User: The target is a lipocalin-like domain-containing protein from Chryseolinea, possibly just one domain of it, and the binder is a nanobody.

Target sequence: MKHLNRVFTLLILVSAALSFNGCKKDENKQSEEETQLNKLKSDQWTLTSAADPSDRTAEYPGMKLTISGNFTEGGTYHYTSTATSWPSVSPWKKEDDWKFQPAAISSGIVRQSDLQAMDYTLSNSDKTLTIHFTYSGPGFNNGRTESVEGDWTFVFTRP

Starting nanobody: QVQLVESGGGLVQAGGSLRLSCAASGFTIRNAVVYWYRQAPGKEREWVAAINTDEGTARYADSVKGRFTISRDNAKNTVYLQMNSLKPEDTAVYYCNVQVLGPGRRSPQYWGQGTQVTVSA

Co-folded model of the target and the binder:
Amino acid sequence: MKHLNRVFTLLILVSAALSFNGCKKDENKQSEEETQLNKLKSDQWTLTSAADPSDRTAEYPGMKLTISGNFTEGGTYHYTSTATSWPSVSPWKKEDDWKFQPAAISSGIVRQSDLQAMDYTLSNSDKTLTIHFTYSGPGFNNGRTESVEGDWTFVFTRP
Amino acid sequence: QVQLVESGGGLVQAGGSLRLSCAASGFTIRNAVVYWYRQAPGKEREWVAAINTDEGTARYADSVKGRFTISRDNAKNTVYLQMNSLKPEDTAVYYCNVQVLGPGRRSPQYWGQGTQVTVSA
């Protein structure tokens, strides 16, 4: 995308001219959103715990999470999940679109099918992903009986 | 000090319309996702609709798609649920739920006390 500063710079010389001290790619610096998306896409995630806040980890045996989608500012991205088996009803939808929360890109996302707001944290050198949300809906996965309302935390790790 | 107040419920014949309001005070809904839920006696609470912080992004339960429309007026700090083509099955207490989005902590969640909608055959 042509930008005033880049157009100015390009006509001259990539100069770094204006340059800064330049060791940085200031003209091509990734936005915060692209940076966070790349971290989330960096590898497949493996569930290490799930809780509501009671331990529910055994309901999601072998769960893995994959983030996908090409970066666009304010964009809509996708996730898919697999597991050996799934509970009959769950606050976690197996796959959906999602977006970053614009006012909180490094800590917030919104699942698009029901607009469930979620907090996320990357920790342990971006190898641990913690997703937390208060769920008040009926759940997914075609179950029909038990309430899955609660204060849910899903923790994932990657290599 | 924080309040959500639903209004606009009442008794209506099948095929009729009602408009529910959820008015917030003590915080702004501008940065909040707002949900409508409903609960009939003896039944589980059911998600009905949600509206995101941006203009125009809304989601609906299959049971109400095409009949209900959620909208927001940030200047009035209020969310609306327009309910058309009402059926006896829509009879319930309708609740507004708000999740305020913010950095660095759990998003605060607020509930209203509900407004009764009764749809007669």

Where is the site?

Expert: It spans target strands carrying V110, L115 to D119, H132 and T134, and neighbouring loops that include Q101, S107 and E149. Numbering is sequential along each chain, with no antibody scheme. All structures and binding effects here are computed predictions, with no laboratory measurement behind them. Each mutant is compared with the parent sequence, the best design up to that point.

User: What does Q109L do in the nanobody's CDR3?

Expert: Q109L ranks about level with the parent sequence. Glutamine and leucine both rest against target T134, so the amide seems dispensable. The glutamine stays.

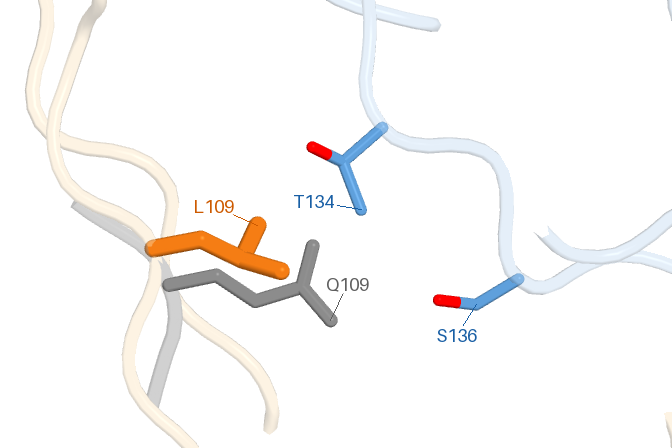
Q109L beside target T134 and S136, with the old side chain gray, the new one orange and target residues blue. Each close-up shows one of several predicted models, with close polar atoms joined by dashes; a bond that most other predictions lack is treated as absent in the text.

User: And Y35K+L101I?

Expert: That pair ranks lower. In CDR1, Y35 lies against target L115 and hydrogen-bonds to the backbone of L115 and A117; lysine trades all this for a bond to the target's D114 backbone. In CDR3, isoleucine touches target A117 where leucine touches target Q101. Losing the tyrosine is a plausible cause, though the effects cannot be separated.

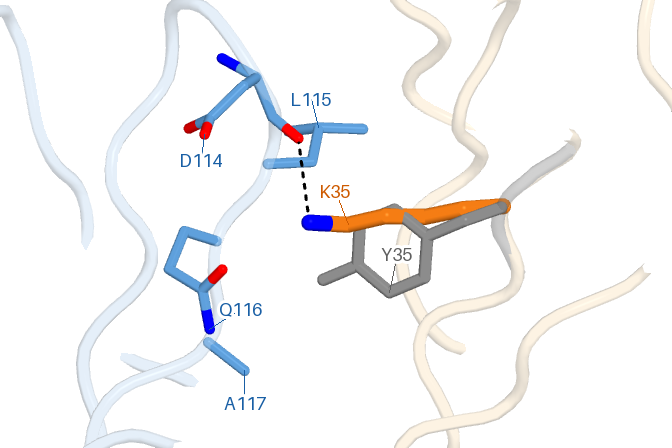
Y35K with target D114, L115, Q116 and A117.

User: How does R106G fare?

Expert: It ranks lower. This CDR3 arginine leans on target H132 and forms a salt bridge with target D151. Glycine offers just a backbone hydrogen bond to target D119. Nearby hydrogen bonds rearrange, apparently without making up for the long, charged side chain.

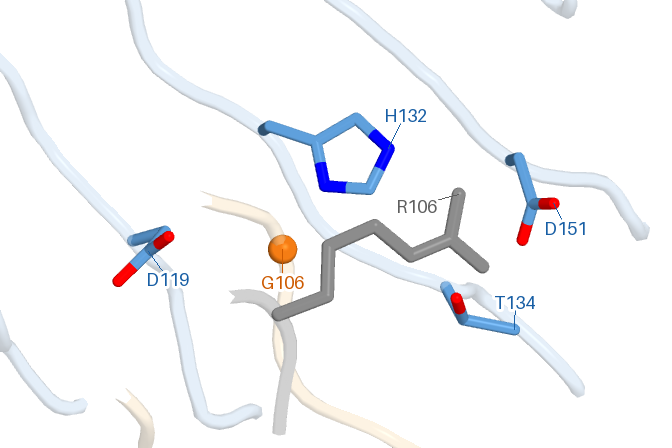
R106G with target D119, H132, T134 and D151.

User: What about A50Y in CDR2?

Expert: A50Y ranks far lower. The alanine sits against target L115, and with tyrosine the prediction finds no reliable binding arrangement. Probably there is too little room for a ring.

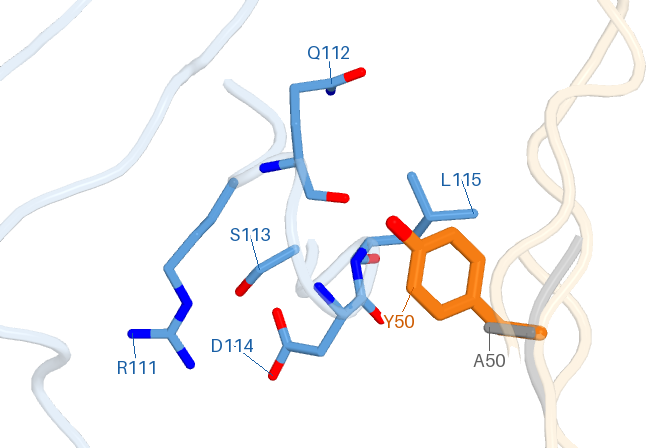
A50Y laid onto the parent sequence's pose, with target R111 to L115.

User: What happens with Y35F+R106S?

Expert: This mutant also ranks much lower, and its placement on the target is uncertain. Phenylalanine lacks the hydroxyl that lets Y35 bond to the target backbone, while serine cannot reproduce the arginine's salt bridge to target D151. Either loss could contribute.

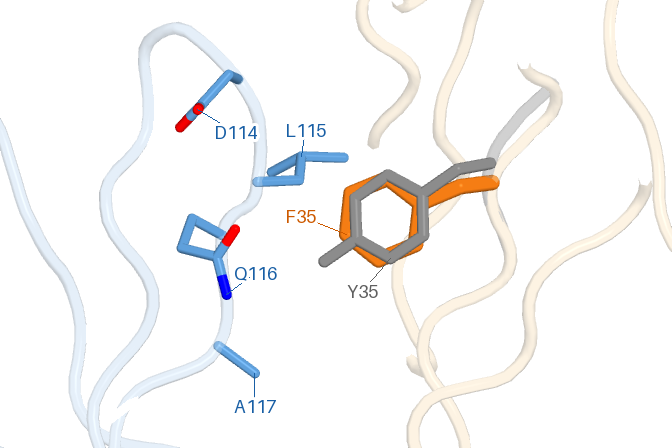
Y35F with target D114, L115, Q116 and A117.

User: And L101F?

Expert: L101F ranks higher and becomes the parent sequence. Leucine rests on target Q101, whereas phenylalanine also reaches target G108, V110 and A117. Binder T53 now meets target Q101 too. The broad ring likely covers a largely nonpolar patch that leucine leaves open.

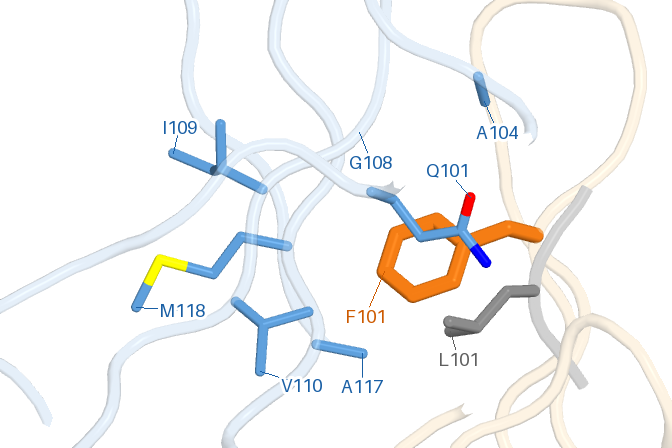
L101F with target Q101, A104, G108, V110 and A117.

User: How does T53K compare?

Expert: It ranks far lower, with no dependable pose. The CDR2 threonine fits against target Q101, and a long, charged lysine may be hard to accommodate there.

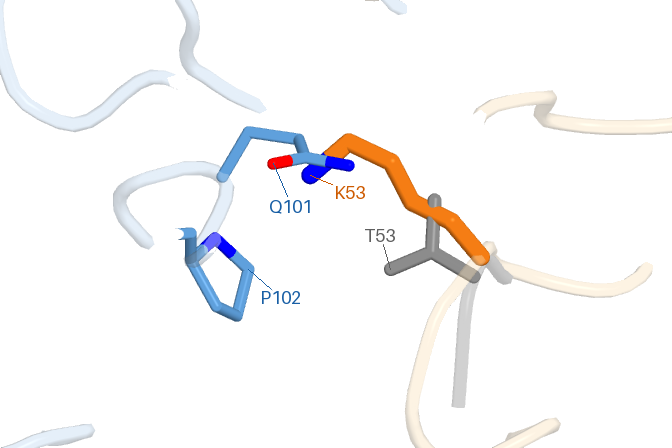
T53K laid onto the parent sequence's pose, with target Q101 and P102.

User: What comes of N31H+F101L?

Expert: The combination ranks lower. In CDR1, histidine only grazes target A103, which asparagine lies against. Leucine gives up the ring's contacts with target G108, V110 and A117, and binder T53 leaves target Q101. Undoing the earlier gain could explain the drop, so the histidine's share is unknown.

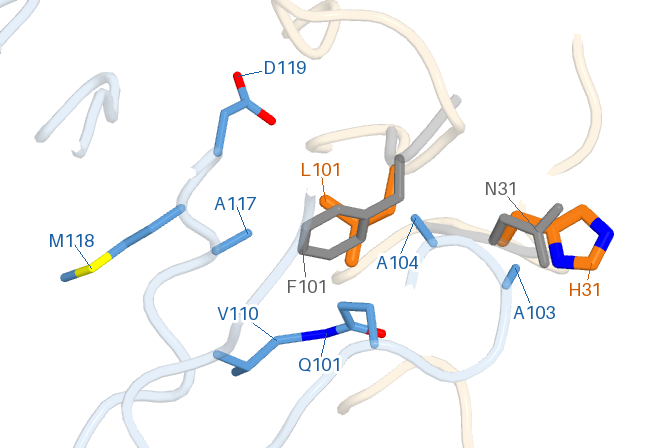
N31H+F101L with target Q101, A103, V110 and A117.

User: And T53S+G102Y?

Expert: Together they rank higher, and both enter the parent sequence. Serine hydrogen-bonds to target Q101, which threonine merely touches. In CDR3, glycine skims target S107, and tyrosine skims both that residue and target A104. Binder G104 gains a backbone hydrogen bond to target S107, and binder R106 bonds to target H132. Meanwhile, binder T57 leaves target L115, and binder Q99 loses its bond to target Q116. The serine's bond or a reshaped CDR3 might help, but neither replacement can take sole credit.

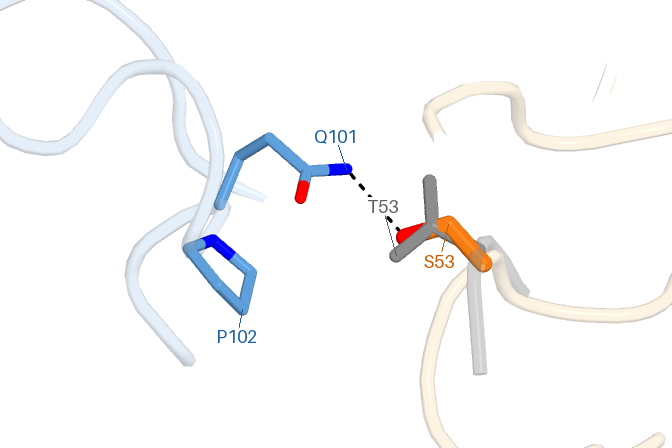
T53S with target Q101 and P102.

User: What does V33P do in CDR1?

Expert: V33P ranks far lower. Valine sits against target A117, while proline only brushes it and target Q101, V110 and L115. Binder F101 also loses target V110, and binder G104 loses its bond to target S107. Proline restricts the backbone and lacks an amide hydrogen, so it may distort the surface supporting these contacts.

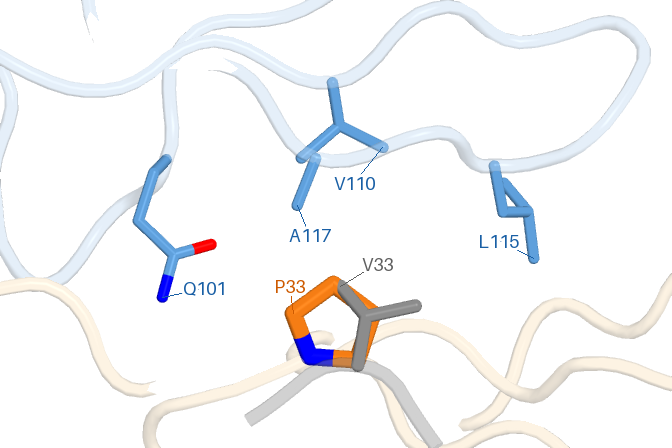
V33P with target Q101, V110, L115 and A117.

User: How about Q99Y in CDR3?

Expert: The ranking is essentially unchanged, so glutamine stays. Both side chains lie against target A117, and the ring appears to fit without adding anything. The bond from binder G104 to target S107 disappears here too, suggesting that it is not essential.

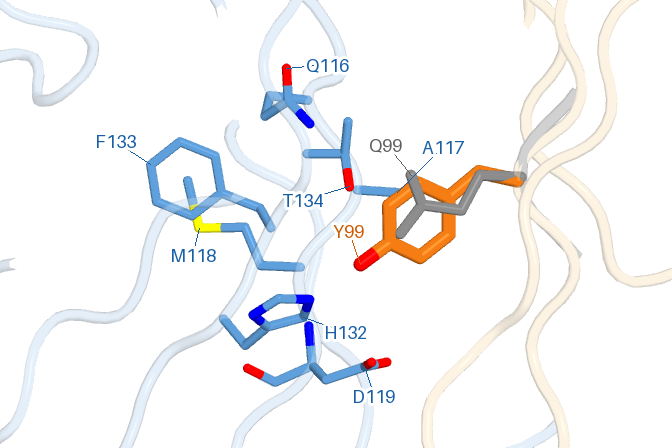
Q99Y with target Q116 to D119, H132 and T134.

User: And F101Y?

Expert: F101Y ranks lower. Tyrosine keeps the ring's contacts with target Q101, G108, V110 and A117 and adds hydrogen bonds to the target backbone at I109 and M118, while binder G104 loses its bond. The contacts do not readily explain the decline. Perhaps burying the hydroxyl costs more than its bonds repay.

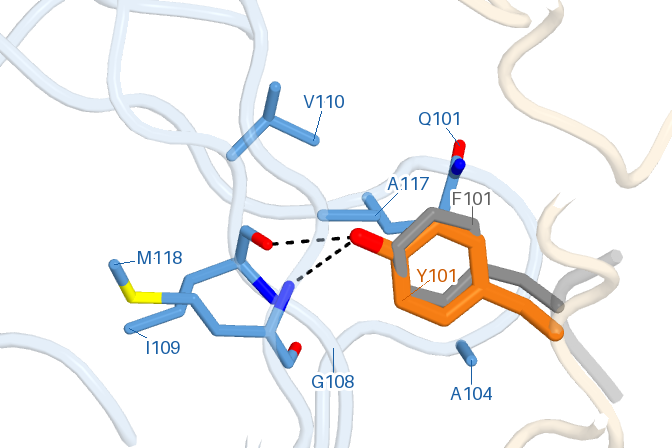
F101Y with target Q101, G108, I109, V110, A117 and M118.

User: What about I51V+F101Y?

Expert: This ranks lower as well. At CDR2 position 51, isoleucine and valine both scarcely reach target L115, and the tyrosine makes the same contacts as before. Binder N52 and T57 pick up target V110 and L115, respectively, but that does not rescue the mutant.

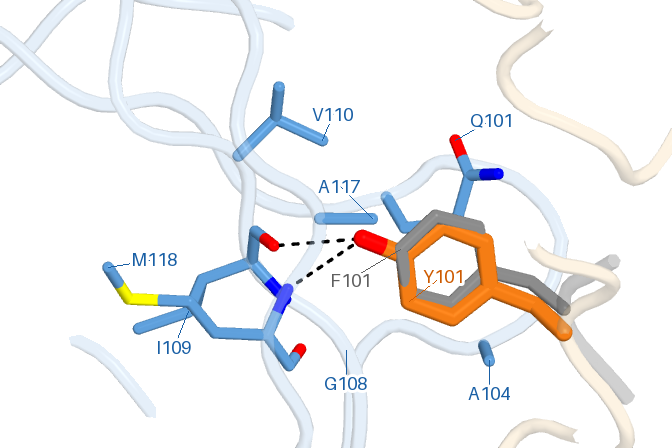
F101Y in the I51V+F101Y mutant, with target G108, I109, V110, A117 and M118.

User: How does Y102F+G104A turn out?

Expert: It ranks on a par with the parent sequence and is not kept. Either ring at binder position 102 only skims target A104 and S107. Alanine preserves glycine's hydrogen bond to target S107, as a backbone contact allows. Removing the hydroxyl and adding a methyl seem tolerated together.

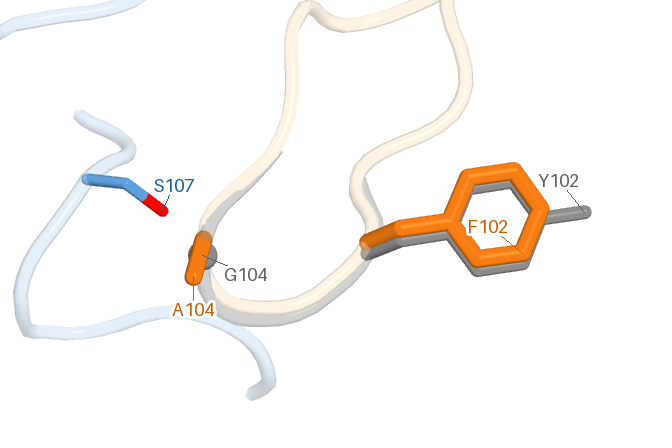
Y102F+G104A with target S107.

User: And F101H?

Expert: Histidine ranks lower. It keeps target Q101 and G108 but leaves V110 and A117 for target A104, S107 and D119, hydrogen-bonding to the last two. Binder S53 and G104 lose their bonds, and binder Q99 swaps contact with target A117 for a bond to Q116. Taken with tyrosine, this suggests that polar bonds here are a poor substitute for a wholly nonpolar ring.

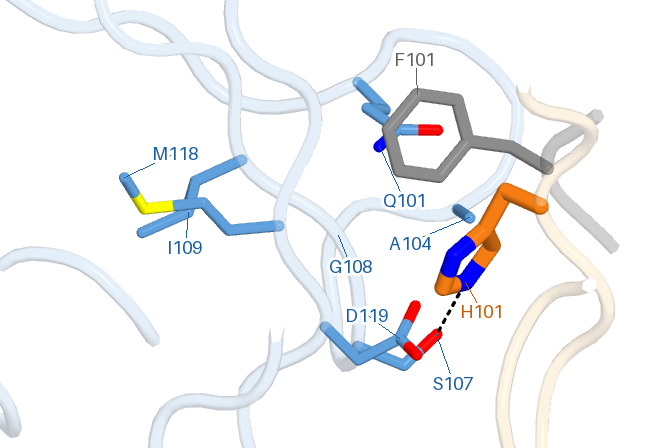
F101H with target Q101, A104, S107, G108 and D119.

User: What does N31K+S53P give?

Expert: A much lower ranking. Lysine still touches target A103, as asparagine does, but proline hardly reaches target Q101 and cannot make serine's hydrogen bond. Binder G104 loses its bond too. Proline may disturb CDR2, although the lysine's charge could also matter.

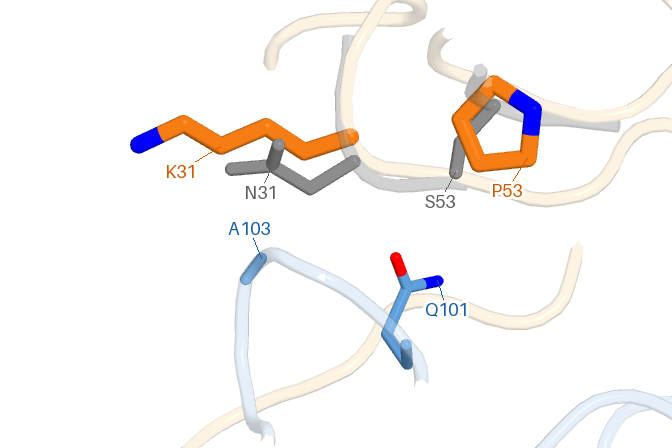
N31K+S53P with target Q101 and A103.

User: And S107P in the nanobody's CDR3?

Expert: S107P ranks higher and is carried forward. Serine hydrogen-bonds to target D119 through both backbone and side chain, whereas proline simply rests against it. Binder Y35 gains contact with target Q116, and binder V33 leaves target A117. The contacts alone do not account for the gain; proline may hold CDR3 in a shape that suits the site.

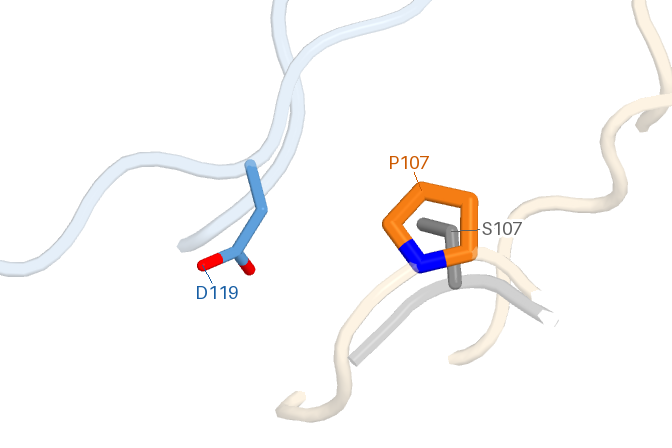
S107P with target D119.

User: Which design is best overall?

Expert: The one carrying T53S+L101F+G102Y+S107P. It ranks far higher than the starting nanobody, and its interface is predicted with confidence.

Final sequence: QVQLVESGGGLVQAGGSLRLSCAASGFTIRNAVVYWYRQAPGKEREWVAAINSDEGTARYADSVKGRFTISRDNAKNTVYLQMNSLKPEDTAVYYCNVQVFYPGRRPPQYWGQGTQVTVSA

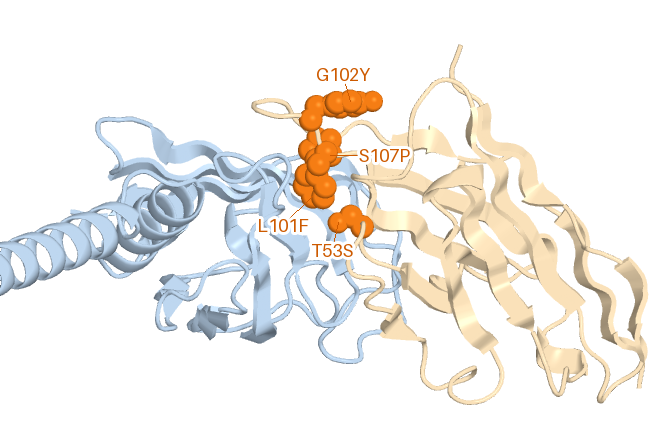
The whole final complex, with the target pale blue, the binder pale orange and the side chains that differ from the start as orange spheres.

User: What does this target want from a binder?

Expert: The predictions favor a close fit around target L115, supplied by binder V33, Y35, A50, N52, T57 and R59. They favor keeping alanine at 50 and tyrosine at 35, where it bonds to the target backbone, although Y35 is only ever changed alongside another residue. At binder position 101 they prefer phenylalanine, covering target Q101, G108, V110 and A117, over leucine, tyrosine or histidine.

Near target D119 and H132, they favor arginine over glycine at binder position 106, and proline at 107. A small polar residue suits binder position 53, with serine's advantage seen only alongside Y102. In the final model, framework Y37 and W111 meet target S136, W47 meets target D114, and R45 pairs with target E149, though none of these is varied. Binder positions 99 and 109 tolerate the replacements tried.

The predictions argue against bulk at binder position 50, lysine at 53, and proline at 33 and possibly 53. They also caution against choosing a side chain just for its hydrogen bonds: on this surface, shape and nonpolar fit often appear to matter more.